Biochemist: The target is bacterial glycerol-3-phosphate cytidylyltransferase, and the design is a 64-residue minibinder.

Target sequence: MKKYKVGYTTGVYDMFHIGHLNLLKKAKEQCEYLIVGVTTDSLCYQRKKKYPIICEIERIAIVKELRCVDEVVVQDNMDKLQAVIKYNVDVVFVGSDWKGTEAWNNYEKEFAKVGCSVVYLEHTDGISSSILRDRLNSGESALQ

Starting binder: NKMLEYLQEVRKQVIKNLKEYKRLAKKNKGKSKSNYDFYEEFVRVSKLLLKILTRAIKEEEAKQ

Predicted structure:
Amino acid sequence: MKKYKVGYTTGVYDMFHIGHLNLLKKAKEQCEYLIVGVTTDSLCYQRKKKYPIICEIERIAIVKELRCVDEVVVQDNMDKLQAVIKYNVDVVFVGSDWKGTEAWNNYEKEFAKVGCSVVYLEHTDGISSSILRDRLNSGESALQ
Amino acid sequence: NKMLEYLQEVRKQVIKNLKEYKRLAKKNKGKSKSNYDFYEEFVRVSKLLLKILTRAIKEEEAKQ
């Protein structure tokens, strides 16, 4: 039995790359059911003042093809607690670069009030340096 | 056309990475199921991304 029942993570997943896949697989190893929120084109523009290269319909289609993803939902706002409550989430997964930040320390407190944990995921190591220099591994923030 | 050039460069990089991950998948077949499954899943999704990029390039060329 895996540690958590329902897991949740979000991302833009523009120009899908091996780092995206590794993090999602690591999340699925710890939960029975993984929900992935894919950021809308409009939310990306609202936050970053530019649109993703691949539109949300296609980004959703790619993420839906992943064996480790059980459900894809649309992320059209930044209210993570709302999503946790709506989907009955037991754990939120986020890249380890966010660990210790004020924002994520606050999320940990908020989610704990509704019985939801936060797990920080390390990116993939052990792939050759030529693979790690993947030119498609753009500056996209993994999870906000 | 900057968008066309960008899409073409990205597509070229996806093709290069696809070849490498196919090689890594083949190397792990019969040796590590977890590594094989990982690289094969990435290969499959990369083929889908390649189809999307090819369509986007054709659409951008039609604007010329």

What is the site like?

Structural biologist: Target helices and loops form a hydrophobic surface, including Met15, Phe16, Ile18, Leu21, Ile62 and Leu66, alongside charged Glu58, Glu65 and Arg67. The binder meets it with two helices, mainly the second. All structures and binding effects here are inferred by computation rather than observed.

Biochemist: What happens with binder Gln13 to Met and Tyr21 to Trp?

Structural biologist: Predicted affinity falls. These first-helix residues originally touch target Arg135 and Ile18, respectively. The variant cannot be placed reliably, so its contacts offer no explanation.

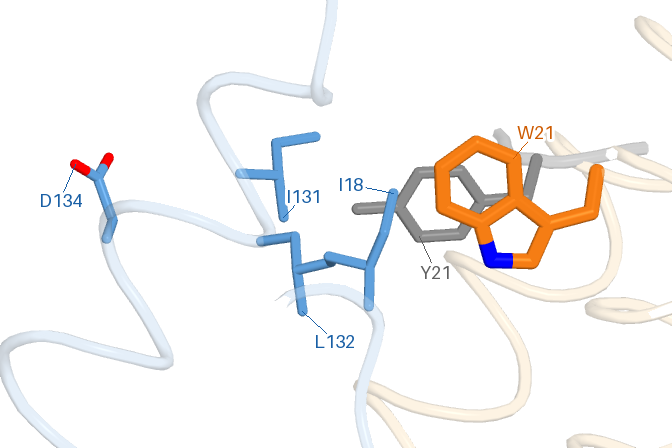
Tyr21 to Trp near target Ile18 and Ile131, with the old side chain gray, the new orange and target residues blue. Only one of the repeated predictions is pictured each time, with dashes for its possible hydrogen bonds; the text follows the consensus of the predictions, so the two can differ.

Biochemist: And Tyr6 to Phe with Arg44 to Tyr?

Structural biologist: That is a predicted loss. Phe6 keeps target Ile53 and adds Arg135. On the second helix, Tyr44 rests against target Glu65 without arginine's salt bridge or backbone hydrogen bond, which may be the cost.

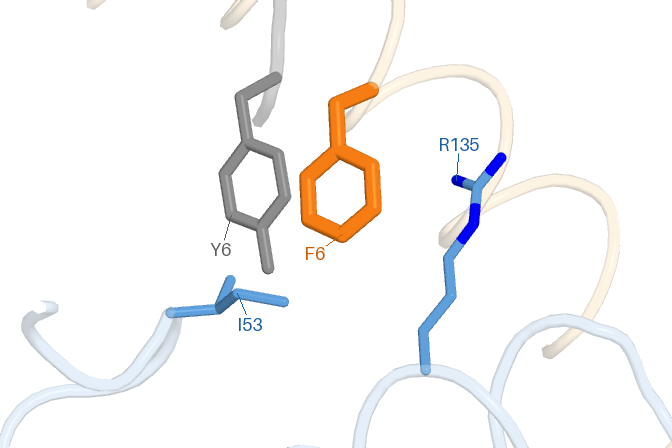
Tyr6 to Phe beside target Ile53 and Arg135.

Biochemist: What about Leu49 to Ile?

Structural biologist: It is predicted to be harmful. Leucine lies against target Met15, Ile54 and Ile62, while isoleucine yields no dependable pose. Branching nearer the backbone may fit poorly here.

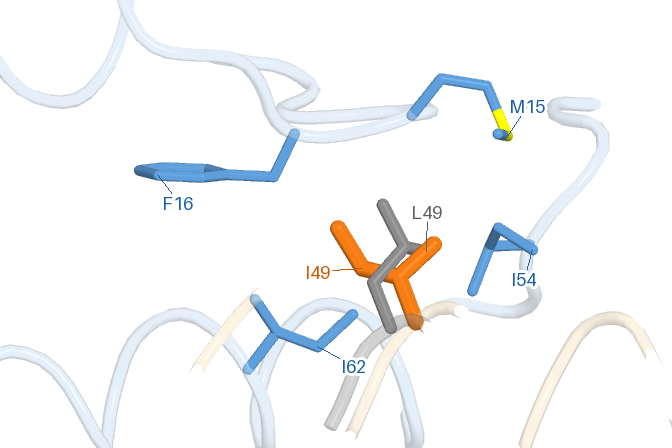
Leu49 to Ile among target Met15, Phe16, Ile54 and Ile62.

Biochemist: Glu41 to Asp together with Phe42 to Ala?

Structural biologist: Predicted affinity rises sharply, and this becomes the parent sequence, the base for further mutations. The shorter Asp41 keeps the hydrogen bond to target Arg67's backbone and adds a salt bridge to that residue, which binder Asp37 now engages too. Phe42 contacts target His17, Ile18 and Leu21, whereas alanine only grazes Leu21. Less bulk may let the helix settle, though the two effects are not separated.

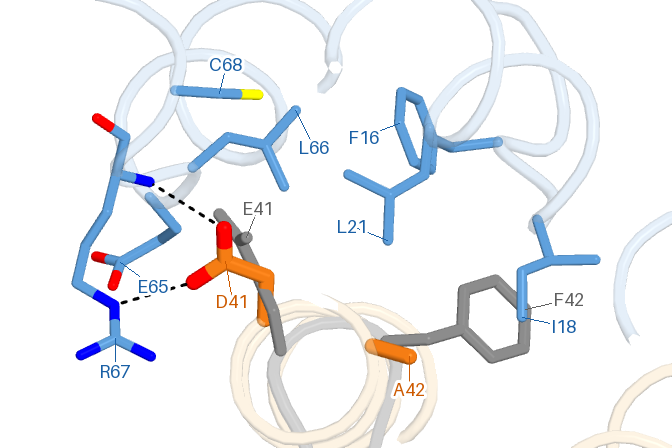
Glu41 to Asp and Phe42 to Ala near target Leu21, Leu66 and Arg67.

Biochemist: How does Phe38 to Val with Glu40 to Arg fare?

Structural biologist: It is inferior by the score. Valine keeps target Leu21 and Lys25 but loses the ring's contacts with Ile18 and Asn22. Position 40 hardly reaches target Arg67 either way, so the missing ring seems the likelier cause.

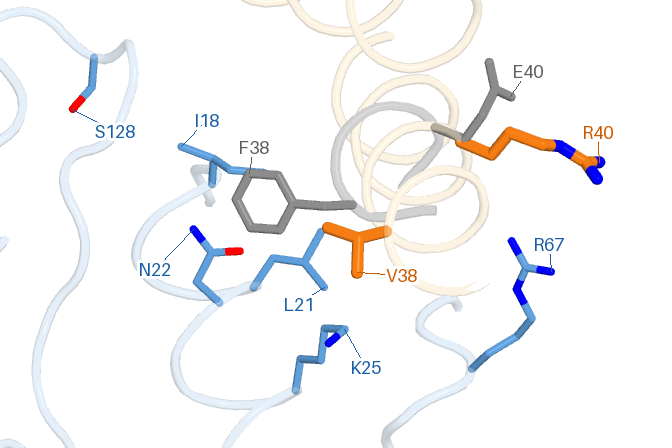
Phe38 to Val and Glu40 to Arg near target Leu21, Lys25 and Arg67.

Biochemist: And Met3 to Trp, early in the first helix?

Structural biologist: Predicted affinity is lower. Methionine has no steady partner, while tryptophan reaches target Ile53, and binder Leu49 gains packing too. These contacts don't explain the loss.

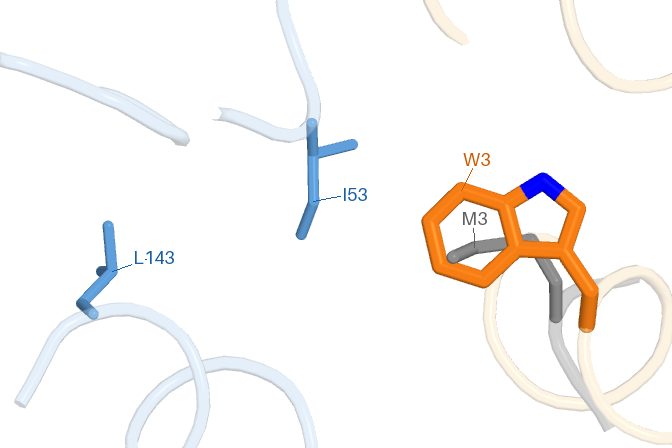
Met3 to Trp near target Ile53 and Leu143.

Biochemist: What does Phe38 to Tyr do?

Structural biologist: It brings a large predicted loss. The ring retains target Ile18 and Asn22 but leaves Leu21 and Lys25, and binder Asp37 loses its hydrogen bond with target Arg67. The added hydroxyl may be hard to accommodate.

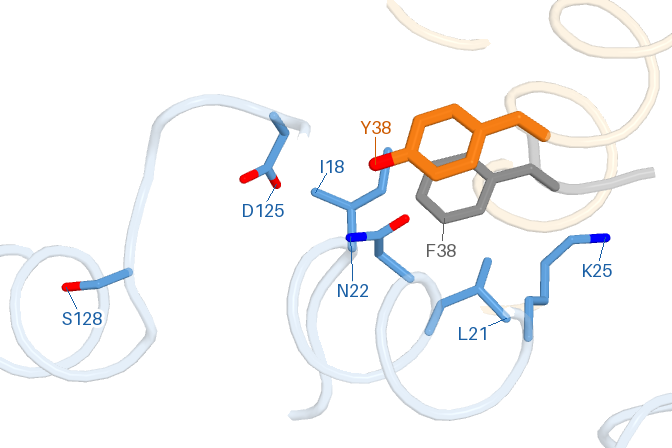
Phe38 to Tyr among target Ile18, Leu21, Asn22 and Lys25.

Biochemist: Leu48 to Val with Arg55 to Lys?

Structural biologist: The pair is predicted to be harmful. Position 48 trades target Ala61 and Ile62 for Glu65, while lysine preserves the salt bridge to target Glu58. Altered packing could matter, but neither mutation is isolated.

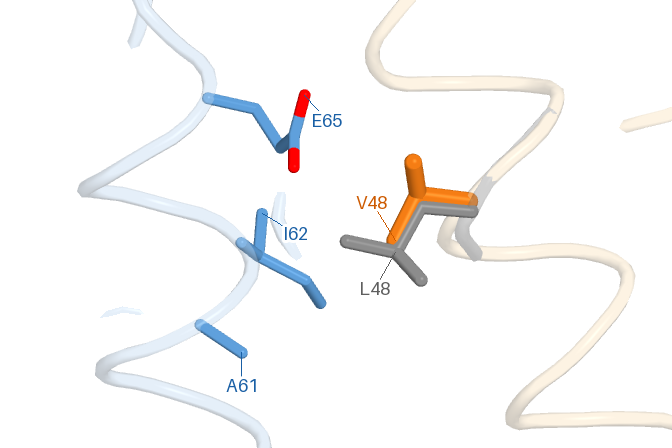
Leu48 to Val beside target Ala61, Ile62 and Glu65.

Biochemist: What about Tyr21 to Val with Leu48 to Ile?

Structural biologist: Predicted affinity is about unchanged, so the parent sequence stays. Val21 nearly loses target Ile18, and Ile48 keeps target Ile62 while swapping Ala61 for Glu65. The binder shifts, and a new hydrogen bond from its Asn35 to target Lys25 perhaps offsets reduced packing by binder Phe38.

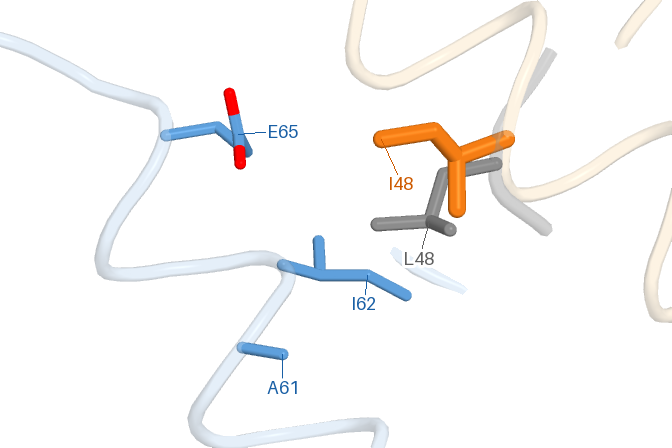
Leu48 to Ile beside target Ala61, Ile62 and Glu65.

Biochemist: And Val10 to Gln with Leu48 to Ala?

Structural biologist: This variant is superior by the score and becomes the parent sequence. Glutamine touches target Met15 as valine does, while alanine gives up target Ala61 and only brushes Ile62. Binder Asp41 exchanges its salt bridge with target Arg67 for packing. The contacts leave the gain unexplained.

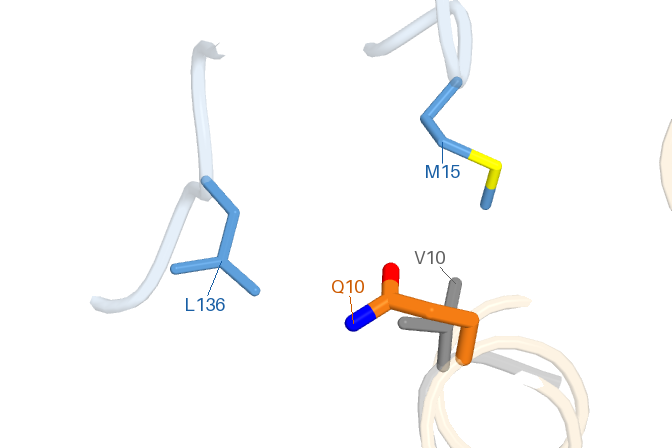
Val10 to Gln near target Met15 and Leu136.

Biochemist: How does Phe38 to Tyr behave in this parent sequence?

Structural biologist: Predicted affinity again falls steeply. Tyrosine keeps the ring's partners except target Ile127, but binder Asp41 loses its hold on target Leu66 and Arg67. In both backgrounds, the hydroxyl seems to disturb contacts with that loop.

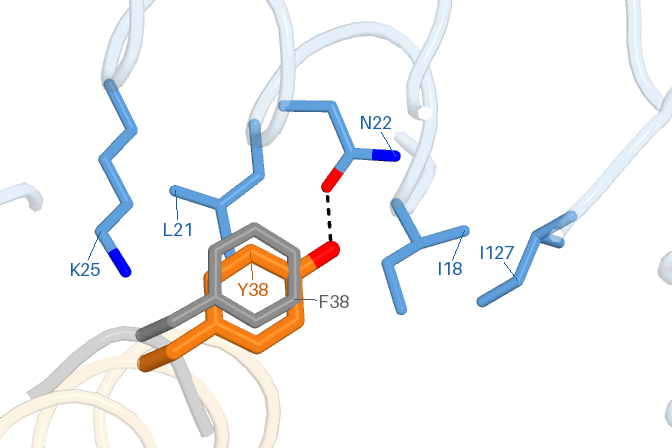
Phe38 to Tyr among target Ile18, Leu21, Asn22, Lys25 and Ile127.

Biochemist: Gln10 to Ala with Asp41 to Leu?

Structural biologist: That is predicted to be very harmful, and no reliable pose emerges. In the parent sequence, Gln10 touches target Met15 and Asp41 hydrogen-bonds to target Arg67's backbone. Leucine's side chain cannot make that bond, a plausible cause.

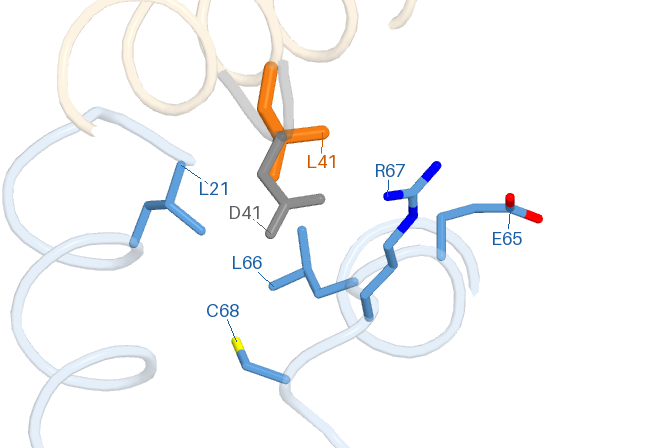
Asp41 to Leu near target Leu21, Leu66, Arg67 and Cys68.

Biochemist: What follows from Ala42 to Lys with Val45 to Ala?

Structural biologist: Predicted affinity is far lower. Beforehand, Ala42 skims target Leu21 and Val45 meets target Phe16, Ile62 and Leu66; afterwards, the binder's placement is uncertain. A long, charged lysine may suit this hydrophobic patch poorly, but the pair alone cannot assign blame.

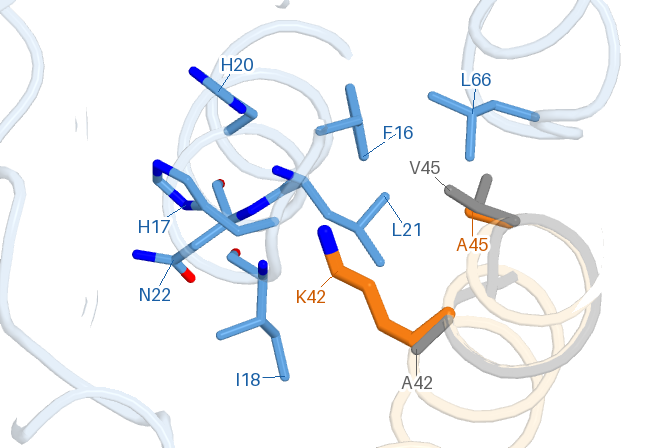
Ala42 to Lys and Val45 to Ala, overlaid on the parent sequence's pose, near target Phe16, Leu21 and Leu66.

Biochemist: And Arg23 to Glu?

Structural biologist: It is predicted to be harmless, with no clear gain, and is not kept. Neither side chain steadily contacts the target from this first-helix position, which probably explains why reversing the charge matters little.

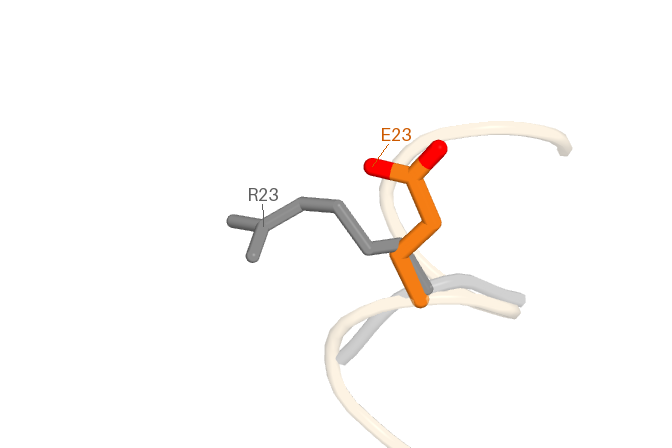
Arg23 to Glu, with no target residue close enough to draw.

Biochemist: Arg44 to Ser with Leu53 to Phe?

Structural biologist: The result is a predicted loss. Serine forfeits arginine's salt bridge and hydrogen bond to target Glu65. Phenylalanine keeps leucine's contact with target Met15, but neighbouring binder Ile52 loses target Ile62. Either mutation could contribute.

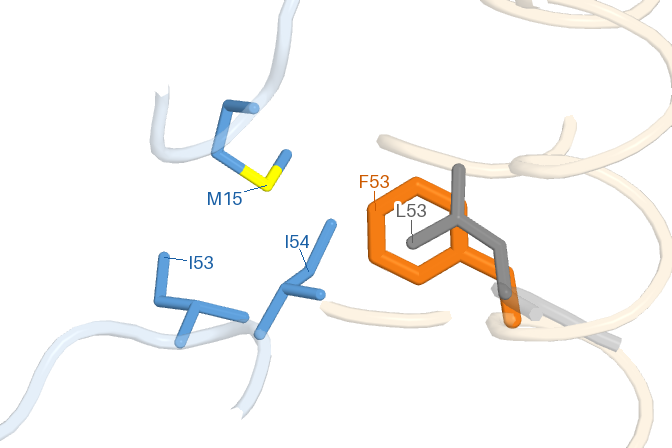
Leu53 to Phe beside target Met15, Ile53 and Ile54.

Biochemist: What about Val45 to Ala alone?

Structural biologist: It gives a large predicted gain and joins the parent sequence. Alanine keeps target Phe16 while releasing Ile62 and Leu66, and binder Arg44 now lies against target Glu65 and Arg67 without its polar bonds to Glu65. Small, helix-favoring alanine may seat more easily. This also points to Lys42 as the problem in the earlier pair.

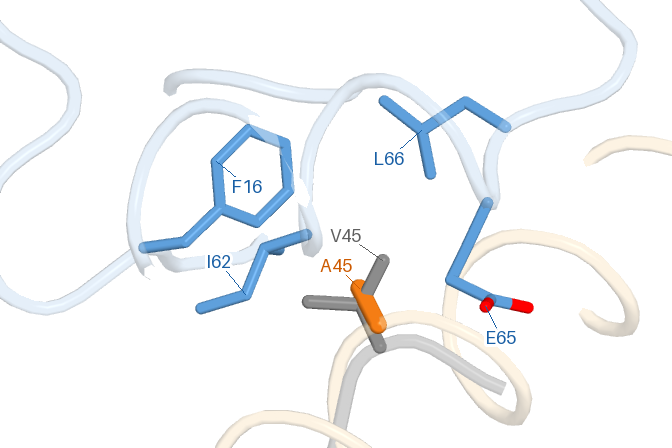
Val45 to Ala near target Phe16, Ile62, Glu65 and Leu66.

Biochemist: And Ala42 to Arg?

Structural biologist: That is far inferior by the score. Alanine scarcely meets target Leu21, and arginine leaves no trustworthy pose. Taken with phenylalanine and lysine, it suggests there is little room here.

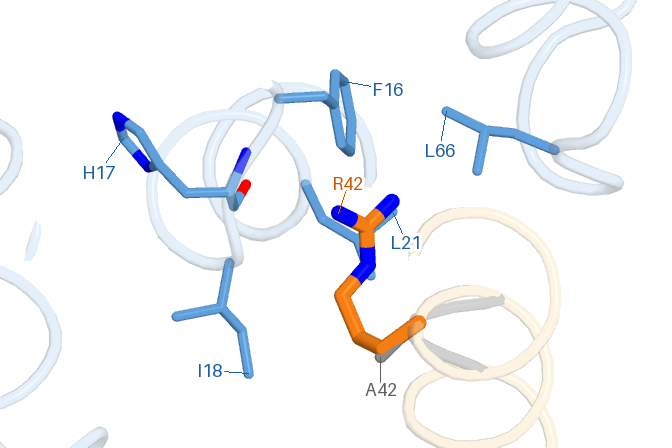
Ala42 to Arg, overlaid on the parent sequence's pose, near target His17, Ile18 and Leu21.

Biochemist: Which design is best overall?

Structural biologist: The one combining Val10 to Gln, Glu41 to Asp, Phe42 to Ala, Val45 to Ala and Leu48 to Ala. Its predicted affinity is far higher than the starting binder's, and its interface is confidently modelled.

Final binder: NKMLEYLQEQRKQVIKNLKEYKRLAKKNKGKSKSNYDFYEDAVRASKALLKILTRAIKEEEAKQ

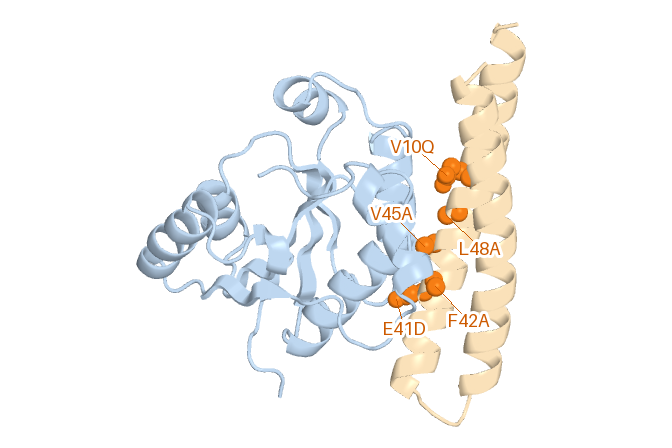
The final complex, target pale blue and binder pale orange, with side chains that differ from the start as orange spheres.

Biochemist: So what does this target want from a binder?

Structural biologist: The predictions favor a second helix with alanines at 42, 45 and 48, flanked by larger hydrophobic residues, though only the gain at 45 comes from a single mutation. On one side, binder Phe38 covers target Ile18, Leu21, Asn22 and Lys25. On the other, binder Leu49, Ile52 and Leu53 together cover target Met15, Ile54 and Ile62.

They also favor polar anchors: binder Asp41 hydrogen-bonds to the backbone of target Arg67 and Cys68, binder Arg55 pairs with target Glu58, and binder Arg44 lies along target Glu65. From the first helix, Tyr6 and Tyr21 touch target Ile53 and Ile18, while Gln10 meets target Met15 and hydrogen-bonds to target Arg135.

Single mutations argue against tryptophan at binder position 3, tyrosine at 38, arginine at 42 and isoleucine at 49. Paired ones caution, less directly, against shrinking Phe38, making position 41 hydrophobic or replacing Arg44. Fit appears to matter more than added contact, since every predicted gain includes trimming a side chain to alanine.